# Side-chain choices for a minibinder against an archaeal UPF0113 protein

A glutamate on one strand of the target offers a binder two things: a backbone to hydrogen-bond with and a negative charge. Beside it lie a nonpolar loop and a helix with a greasy face and a charged rim. The target is a UPF0113 domain-containing protein from Archaea.

Target sequence: MKELDEFISVFTEKKFDYIQIKKRAFLADSEMIELMEKIREKEGLLPEHIGIFLGEIKKREFKPSLALLELLAEHSDRKVFVNDKAEWLFLCGKDLFKESVTKCNARSGLVLVQNKKDENLGYGRIMRKGRVFAMNLLDRGDFLRRER

Starting minibinder, 93 residues: MEKELVMKLIPERSEDGELVARVFLEEVVDGKVVTYMSKIFRPLPPERALRLFAIIAKHFKVPDEEIEEVLRRVEESGFRDVDIVYRGKGKDR

Backbone model:
Amino acid sequence: MKELDEFISVFTEKKFDYIQIKKRAFLADSEMIELMEKIREKEGLLPEHIGIFLGEIKKREFKPSLALLELLAEHSDRKVFVNDKAEWLFLCGKDLFKESVTKCNARSGLVLVQNKKDENLGYGRIMRKGRVFAMNLLDRGDFLRRER
Amino acid sequence: MEKELVMKLIPERSEDGELVARVFLEEVVDGKVVTYMSKIFRPLPPERALRLFAIIAKHFKVPDEEIEEVLRRVEESGFRDVDIVYRGKGKDR
């Protein structure tokens, strides 16, 4: 999946073995892949998920999962760190303002958003436009908002 | 480090009121769930869910006798009020 490989390469040179099912990508080891093939052969079933969901192409655009961002945060220094107030606001879907940033290791482009404990909150795009430091592209609060 | 694979077969009712079951597989390391595998498959008719459970259990080297005992208990209960949890050791990778 070219789009996933390009997304990962922004953050790290580490290569991840994954499988693609239609427009979705999953991190799965050989044992789980082997199990999937047995189930397909014996029952004609395809799983909706196998292993860890990494993301999908939606409307011709790659959309990373929160699990992928967390994984990338273990292998990348391309991070912006925020204070406690900004963490709460970011998880509410708000963009990052300049006063919210305690440290940033990237000058432009995509960046992983971390709290002070270096826990991944999501990711954004550095804008440096007016008071906005970075646009919120995905945050861990999104799951709750989409349910209502 | 010890790994456990927890299999669950959980009966439920569909929106149409039919009895169905879900098969779950979770990885547990040192007593903590370290990987959630969300629902592997959509809810299935009970007999199909049992066959899927057996395929997964056999893949992880659960002895045939234990698999047959679980299947017998589920069939005798009629799938009512039964959550089935099996704990087995996963391969160290």

Every structure and outcome here is computed, with no experiment behind it. Each design is compared with the parent sequence, meaning the best one so far, and its mutations carry forward only where stated. Target residues are marked as such, and all others belong to the binder.

## p.Glu27Arg and p.Asp92Phe

Do these mutations hurt or help binding?

They are predicted to help, and both enter the parent sequence. Neither original residue has a steady partner on the target. Arg27, on strand 2, forms salt bridges with target Asp29 and Glu31 and rests against target Met32, while loop residue Phe92 only grazes target Glu31. Reversing the charge beside an acidic patch is the likelier cause, though neither mutation is tested alone.

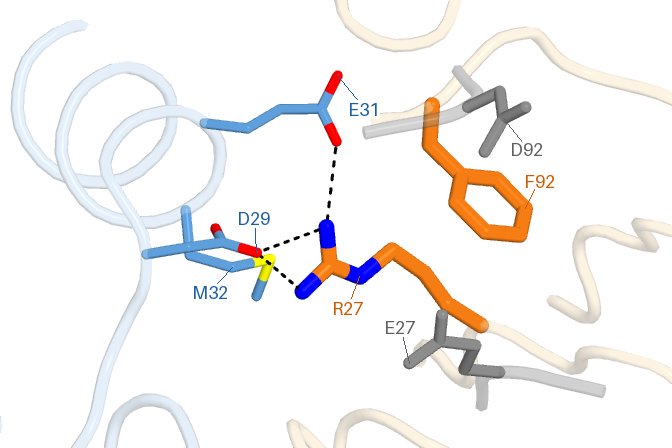
p.Glu27Arg and p.Asp92Phe near target Asp29, Glu31 and Met32, with old side chains gray, new ones orange and target residues blue. Throughout, dashed lines are the polar contacts of just the one model drawn; the text follows the consensus of the predictions, so the two can differ.

## p.Tyr36Ser, p.Lys39Tyr, p.Phe41Glu and p.Ile56Trp

Is the result a stronger or weaker binder?

Stronger, by prediction, and all four carry forward. On strand 3, Tyr39 replaces a scarcely engaged lysine and covers target Ile39, Leu45, Leu46 and Pro47, the nonpolar patch previously held by Phe41. Loop residue Glu41 now pairs with target Arg24.

Ser36 trades contact with target Ile52 for a hydrogen bond to target His49. On helix 1, the larger Trp56 reaches target Ile39 as well as Leu35. No single mutation can take the credit.

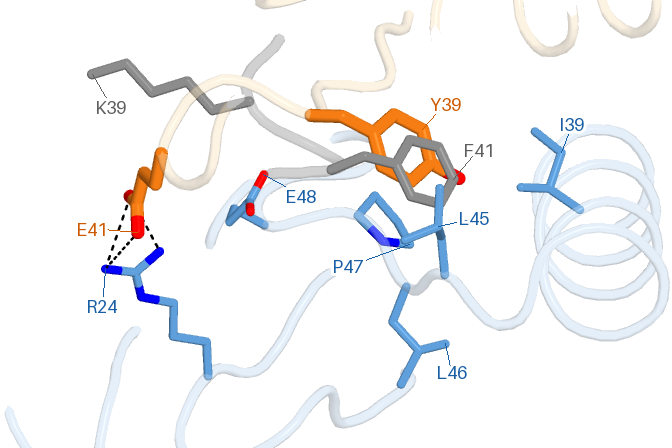
p.Phe41Glu and p.Lys39Tyr near target Arg24, Ile39 and Pro47, with the old binder laid onto the new pose.

## p.Met37Val, p.Ile55Val, p.Trp56Ile and p.His59Tyr

Is this design a gain, a loss or neutral?

A predicted loss. Val37, on strand 3, lacks methionine's contacts with target Leu35 and Met36, and Val55, on helix 1, lets go of target Ile39. Ile56 keeps tryptophan's partners, and Tyr59 adds hydrogen bonds to target Glu31 and Glu34. Thinner nonpolar packing may outweigh those bonds.

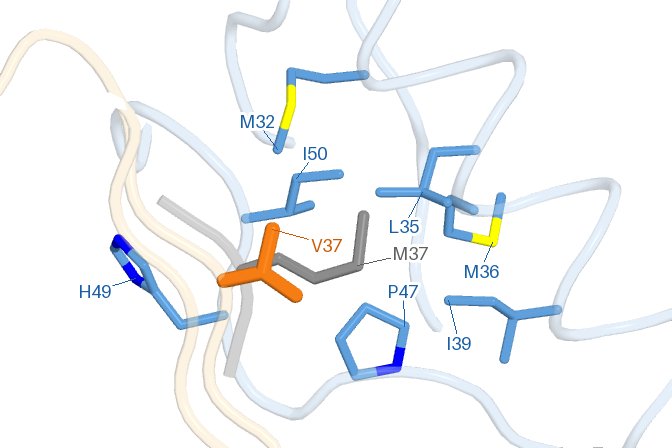
p.Met37Val among target Met32, Leu35, Met36, Pro47 and Ile50.

## p.Tyr39Thr and p.Arg48Lys

What is the likely effect?

A large predicted loss in binding. Thr39 leaves the nonpolar patch and merely brushes target Glu48, which loses its backbone hydrogen bond with binder Ile40. Lys48, on helix 1, still bonds to the backbone of target Glu43 but drops the salt bridge. Loosening around strand 3 may explain much of the cost.

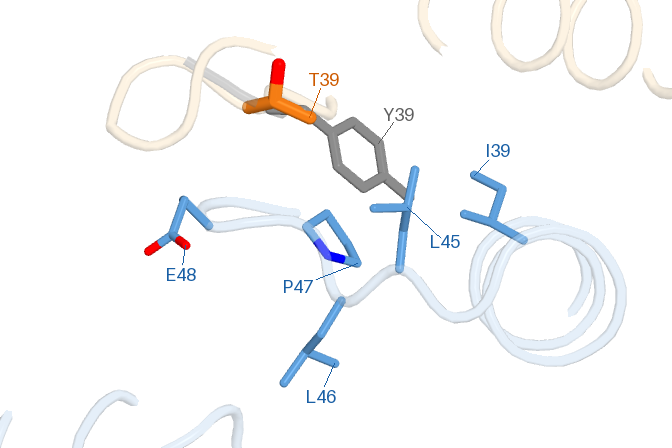
p.Tyr39Thr beside target Ile39, Leu45, Pro47 and Glu48.

## p.Thr35Ile, p.Met37Val, p.Tyr39Val and p.Ile55Tyr

Which way does binding move?

Steeply downward, as computed. In the parent sequence, these positions meet the target helix and loop, from Met32 to Pro47. The new complex is too uncertain for its contacts to be read, though two short valines plausibly leave that surface poorly filled.

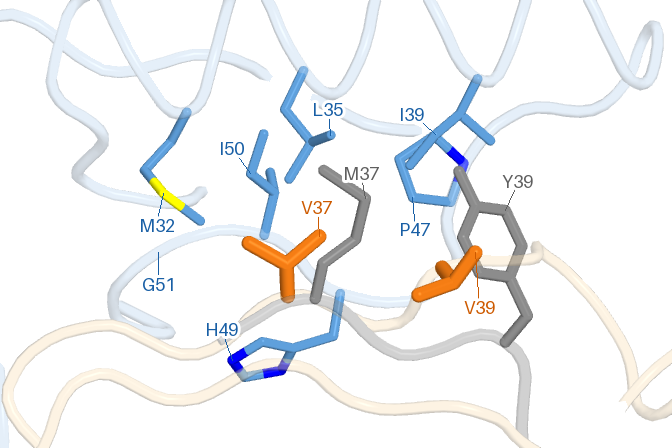
p.Met37Val and p.Tyr39Val near target Met32, Ile39 and Pro47.

## p.Leu25Tyr, p.Thr35Val, p.Ser36Ile and p.Ser38His

Do these strand mutations help or hurt?

They hurt predicted binding. Backbone pairing with the target strand survives, but Ile36 cannot make serine's hydrogen bond to target His49, and Val35 loses target Met32. Added packing, from Tyr25 against target Met32 and His38 against target His49, apparently does not compensate.

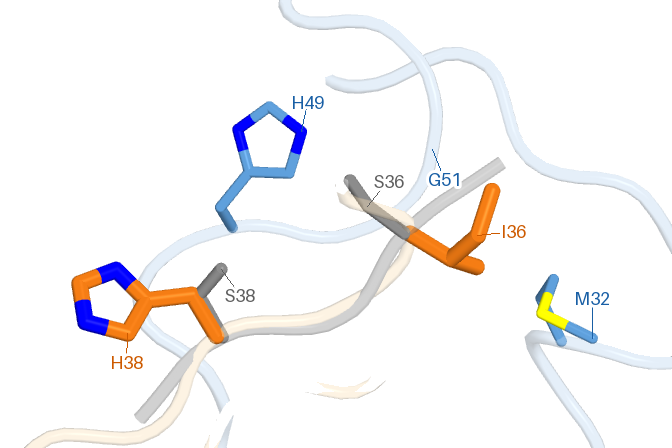
p.Ser36Ile and p.Ser38His with target Met32, His49 and Gly51.

## p.Tyr39Val, p.Glu41Asn, p.Arg48Tyr and p.Leu52Met

Would this binder be stronger or weaker?

Far weaker, in the prediction, with no reliable placement on the target. The mutations remove the charges that pair with target Arg24 and Glu43, and alter two side chains lying against target Ile39 and Leu45. Which change matters most is unresolved.

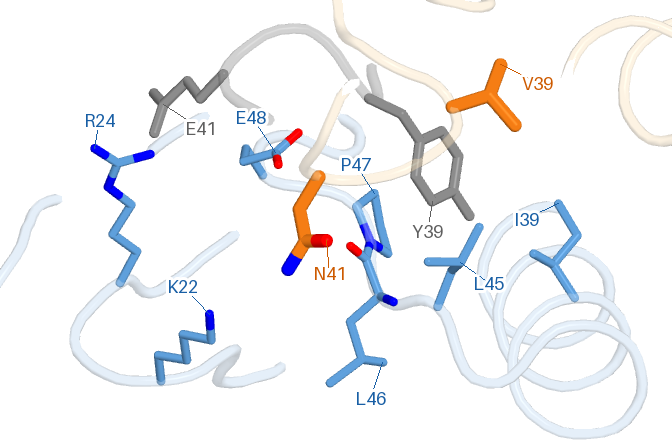
p.Tyr39Val and p.Glu41Asn, laid onto the earlier design's pose, near target Arg24, Ile39 and Glu48.

## p.Ser36Met and p.Trp56Leu

Does this pair count as gain, loss or neutral?

A computed loss. Met36 touches target His49 without hydrogen-bonding to it, and Leu56 keeps target Leu35 but not Ile39. Once again a nonpolar residue at 36 accompanies a setback, which suggests, without isolating it, a role for serine's hydroxyl.

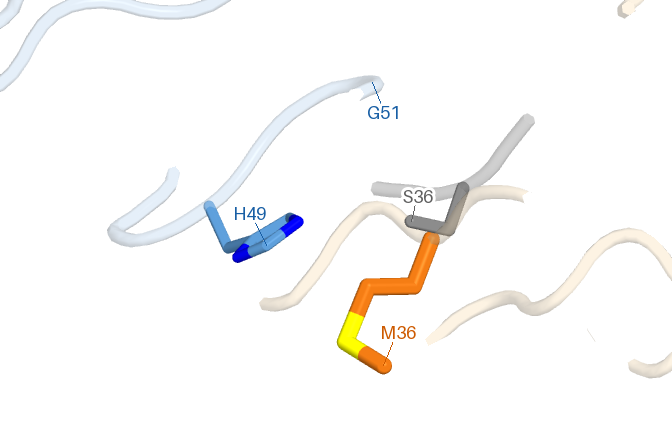
p.Ser36Met beside target His49 and Gly51.

## p.Tyr39Arg, p.Arg42Gln, p.Arg48Leu and p.Ile55Lys

What are these mutations likely to do?

Predicted binding falls sharply, and the binder's position becomes uncertain. Leu48 cannot keep the salt bridge to target Glu43, and charged side chains replace two that lie against target Ile39. Both changes could contribute, but no dependable contacts confirm this.

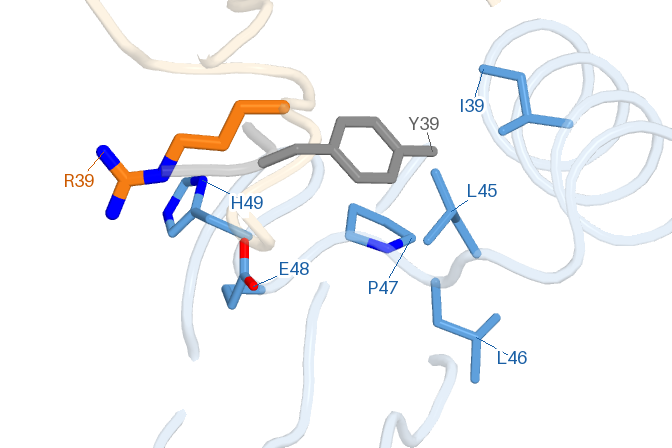
p.Tyr39Arg, laid onto the earlier design's pose, near target Ile39, Pro47 and Glu48.

## p.Tyr39Ala and p.Arg51Tyr

In which direction does binding shift?

Far downward, by prediction. Alanine is too small to span the patch that Tyr39 covers, and Tyr51, on helix 1, lacks the charge that pairs with target Glu43. This reasoning rests on the parent sequence, since the new design has no trustworthy bound structure.

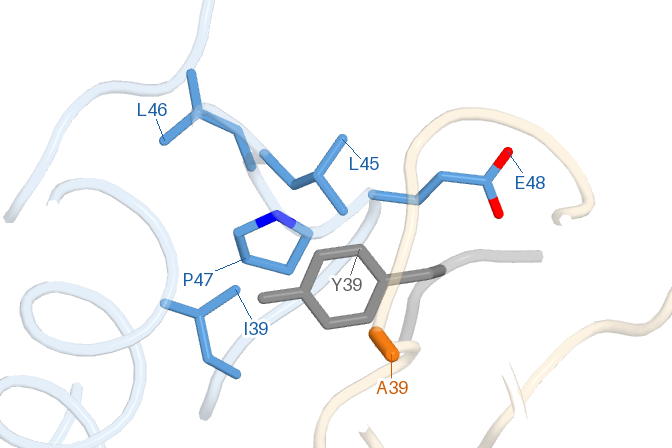
p.Tyr39Ala with target Ile39, Leu45, Leu46 and Pro47.

## p.Met37Tyr, p.Arg48Asn, p.Ile55Tyr and p.Trp56Thr

Is binding helped or hurt?

It is predicted to be badly hurt, and no clear arrangement emerges. Flexible Met37 normally nestles among target Met32, Leu35, Met36, Pro47 and Ile50, where a rigid ring may fit poorly. The three helix mutations also replace contacting residues, so the cause stays open.

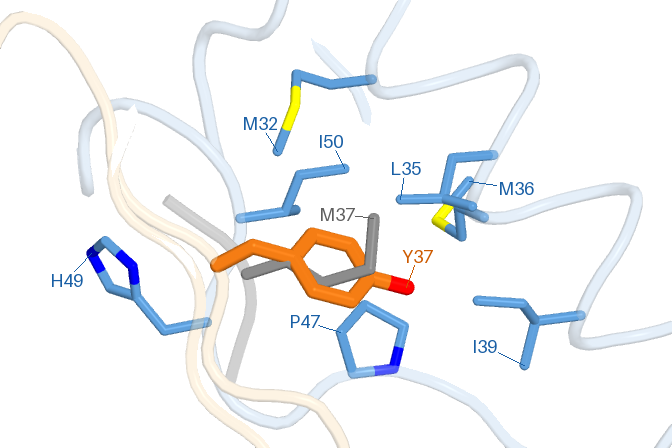
p.Met37Tyr among target Met32, Leu35, Met36 and Ile50.

## p.Met37Ala, p.Tyr39Met, p.Asp64Glu and p.Val70Ile

Does the binder come out stronger or weaker?

Weaker, as modelled. Ala37 retains only target Met36 and Ile50. Met39 reaches target Met36, Ile39 and Pro47 but misses Leu45 and Leu46. Positions 64 and 70, on helix 2, make no lasting target contact before or after, so reduced packing from strand 3 is the likelier cause.

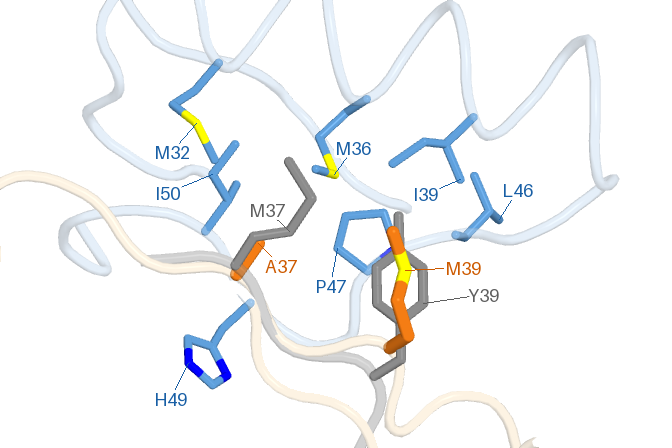
p.Met37Ala and p.Tyr39Met near target Met36, Ile39, Pro47 and Ile50.

## p.Tyr39Leu and p.His59Asn

Is this a gain, a loss or neither?

A large predicted loss. The parent sequence sets Tyr39 on the nonpolar patch and His59, on helix 1, against target Glu31 and Leu35. The new design cannot be placed with confidence, so contacts give no explanation, but keeping position 39 nonpolar is evidently no guarantee.

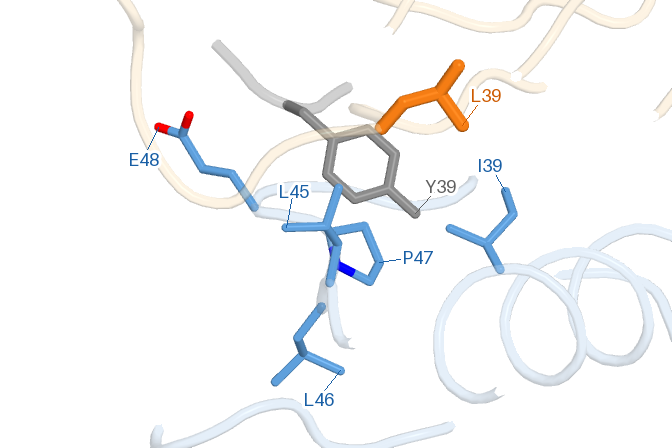
p.Tyr39Leu beside target Ile39, Leu45, Leu46 and Pro47.

## p.Glu41Asp and p.Arg42Glu

What effect should these loop mutations have?

No real change in predicted binding. The shorter Asp41 loses the salt bridge to target Arg24 and sits near the like charge of target Glu48. Glu42 gives up a backbone bond to target Glu48 but ends arginine's close approach to the positive target Lys22. These effects may offset each other.

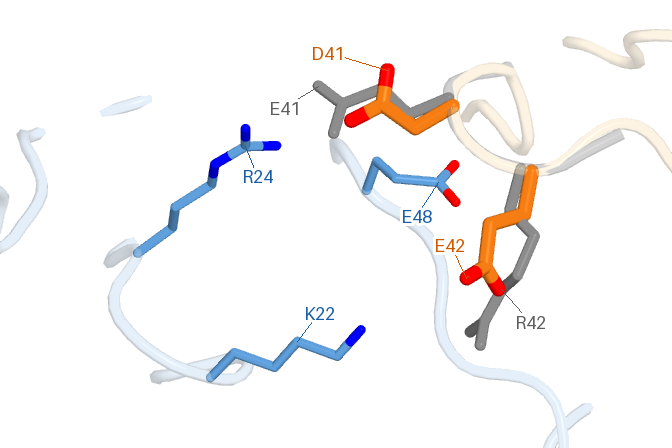
p.Glu41Asp and p.Arg42Glu with target Lys22, Arg24 and Glu48.

## p.Leu25Ala and p.Arg42Tyr

Does binding move up or down?

Down, as computed. Ala25, on strand 2, loses a faint contact with target Met32. Tyr42 just skims target Lys22 and lacks the backbone bond to target Glu48. The preceding design loses that bond without evident cost, so the contacts explain this result poorly.

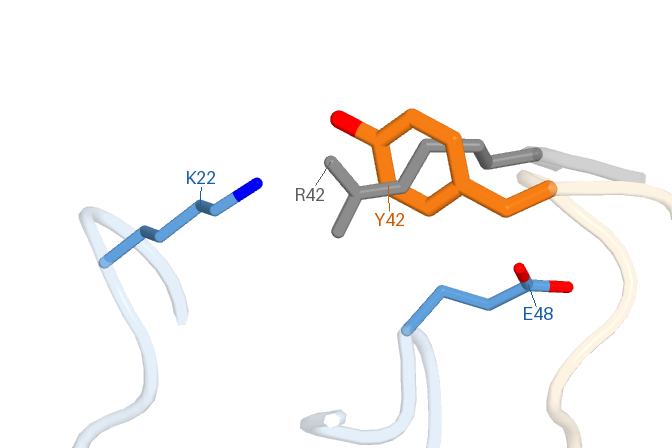
p.Arg42Tyr near target Lys22 and Glu48.

## p.Arg48Ser and p.Arg93Lys

Does replacing these arginines hurt or help?

Neither, by prediction. Ser48 lets go of target Glu43 and Leu45, and the terminal Lys93 loses the salt bridge to target Glu31. These links seem dispensable, perhaps because water competes for charges at the rim.

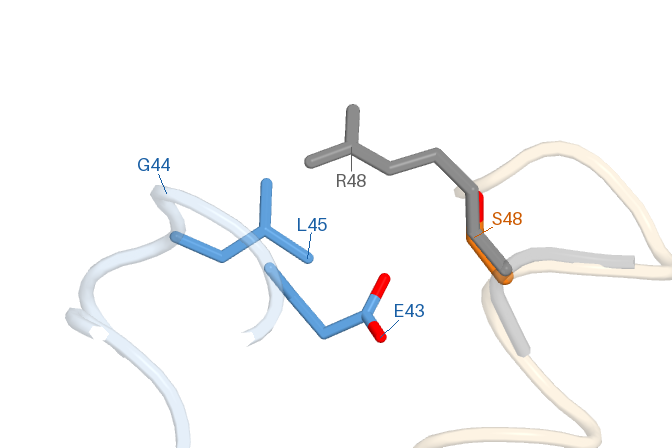
p.Arg48Ser beside target Glu43, Gly44 and Leu45.

## p.Arg51Ala and p.Phe60Val

Do smaller side chains on helix 1 make a stronger or weaker binder?

Neither, as expected binding is comparable. Ala51 still touches target Glu43 without a salt bridge, and Val60 falls short of target Leu35. Arg48 and Trp56 still engage those same target residues, which may cushion the change.

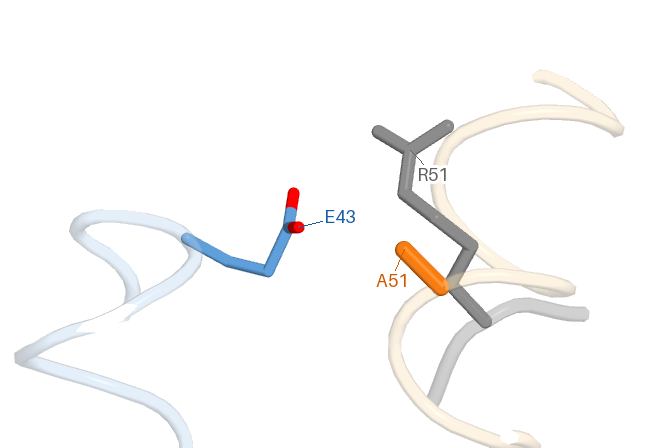
p.Arg51Ala beside target Glu43.

## p.Tyr39Lys and p.Ile40Ser

Is this design a gain, a loss or neutral?

A predicted gain, and both mutations are kept. Lys39 leaves the nonpolar patch for a salt bridge with target Glu48, while loop residue Ser40 preserves the backbone bond to that glutamate. Met37 now also reaches target Ile39.

A ring at 39 is therefore not essential, and charge pairing may offer an alternative. Yet the starting design also has Lys39, hardly engaged, so its value probably depends on its neighbors. Ser40's share cannot be separated.

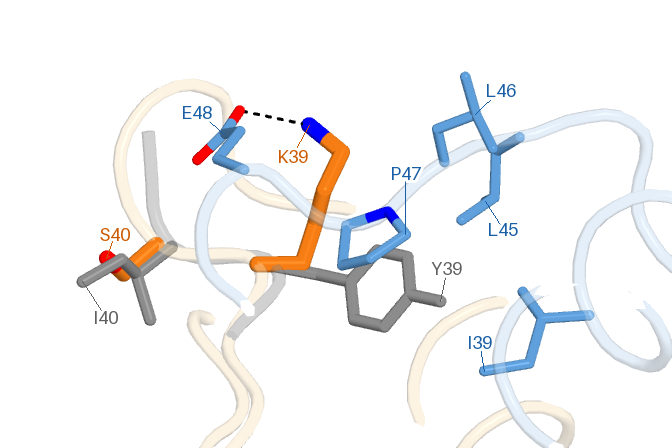
p.Tyr39Lys and p.Ile40Ser near target Ile39, Pro47 and Glu48.

## What does this target want from a binder?

That last design is the best overall, with predicted binding far better than the start's.

Final sequence: MEKELVMKLIPERSEDGELVARVFLERVVDGKVVTSMSKSERPLPPERALRLFAIWAKHFKVPDEEIEEVLRRVEESGFRDVDIVYRGKGKFR

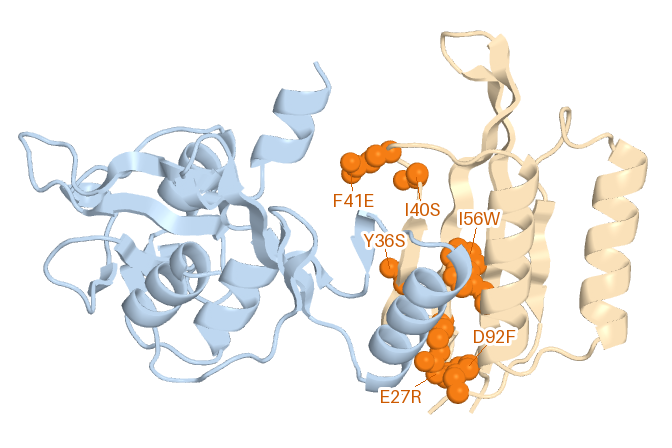
The whole final complex, with the target pale blue, the binder pale orange and side chains that differ from the start as orange spheres.

The predictions favor a binder strand that pairs its backbone with target Glu48, His49 and Gly51. Along it, they favor serine at 36 for target His49 and a long, flexible methionine at 37 for the nonpolar surface between the target's helix and strand. Position 39 fares best as lysine, followed by Ser40 and Glu41, with tyrosine on the nonpolar patch as runner-up.

On helix 1, the favored designs set Leu52, Ile55, Trp56 and His59 against the target helix around Leu35, Ile39 and Lys42. At the edges, they match Arg27 with target Glu31 and Glu41 with target Arg24, although the salt bridges from 41, 48, 51 and 93 can each be lost with little computed change.

The predictions disfavor designs that shorten Met37 or make it aromatic, put a nonpolar residue at 36, or shrink Trp56. Designs with alanine, threonine, valine, leucine, methionine or arginine at 39 also fall behind. Because every mutation comes with others, these preferences are inferences from combinations.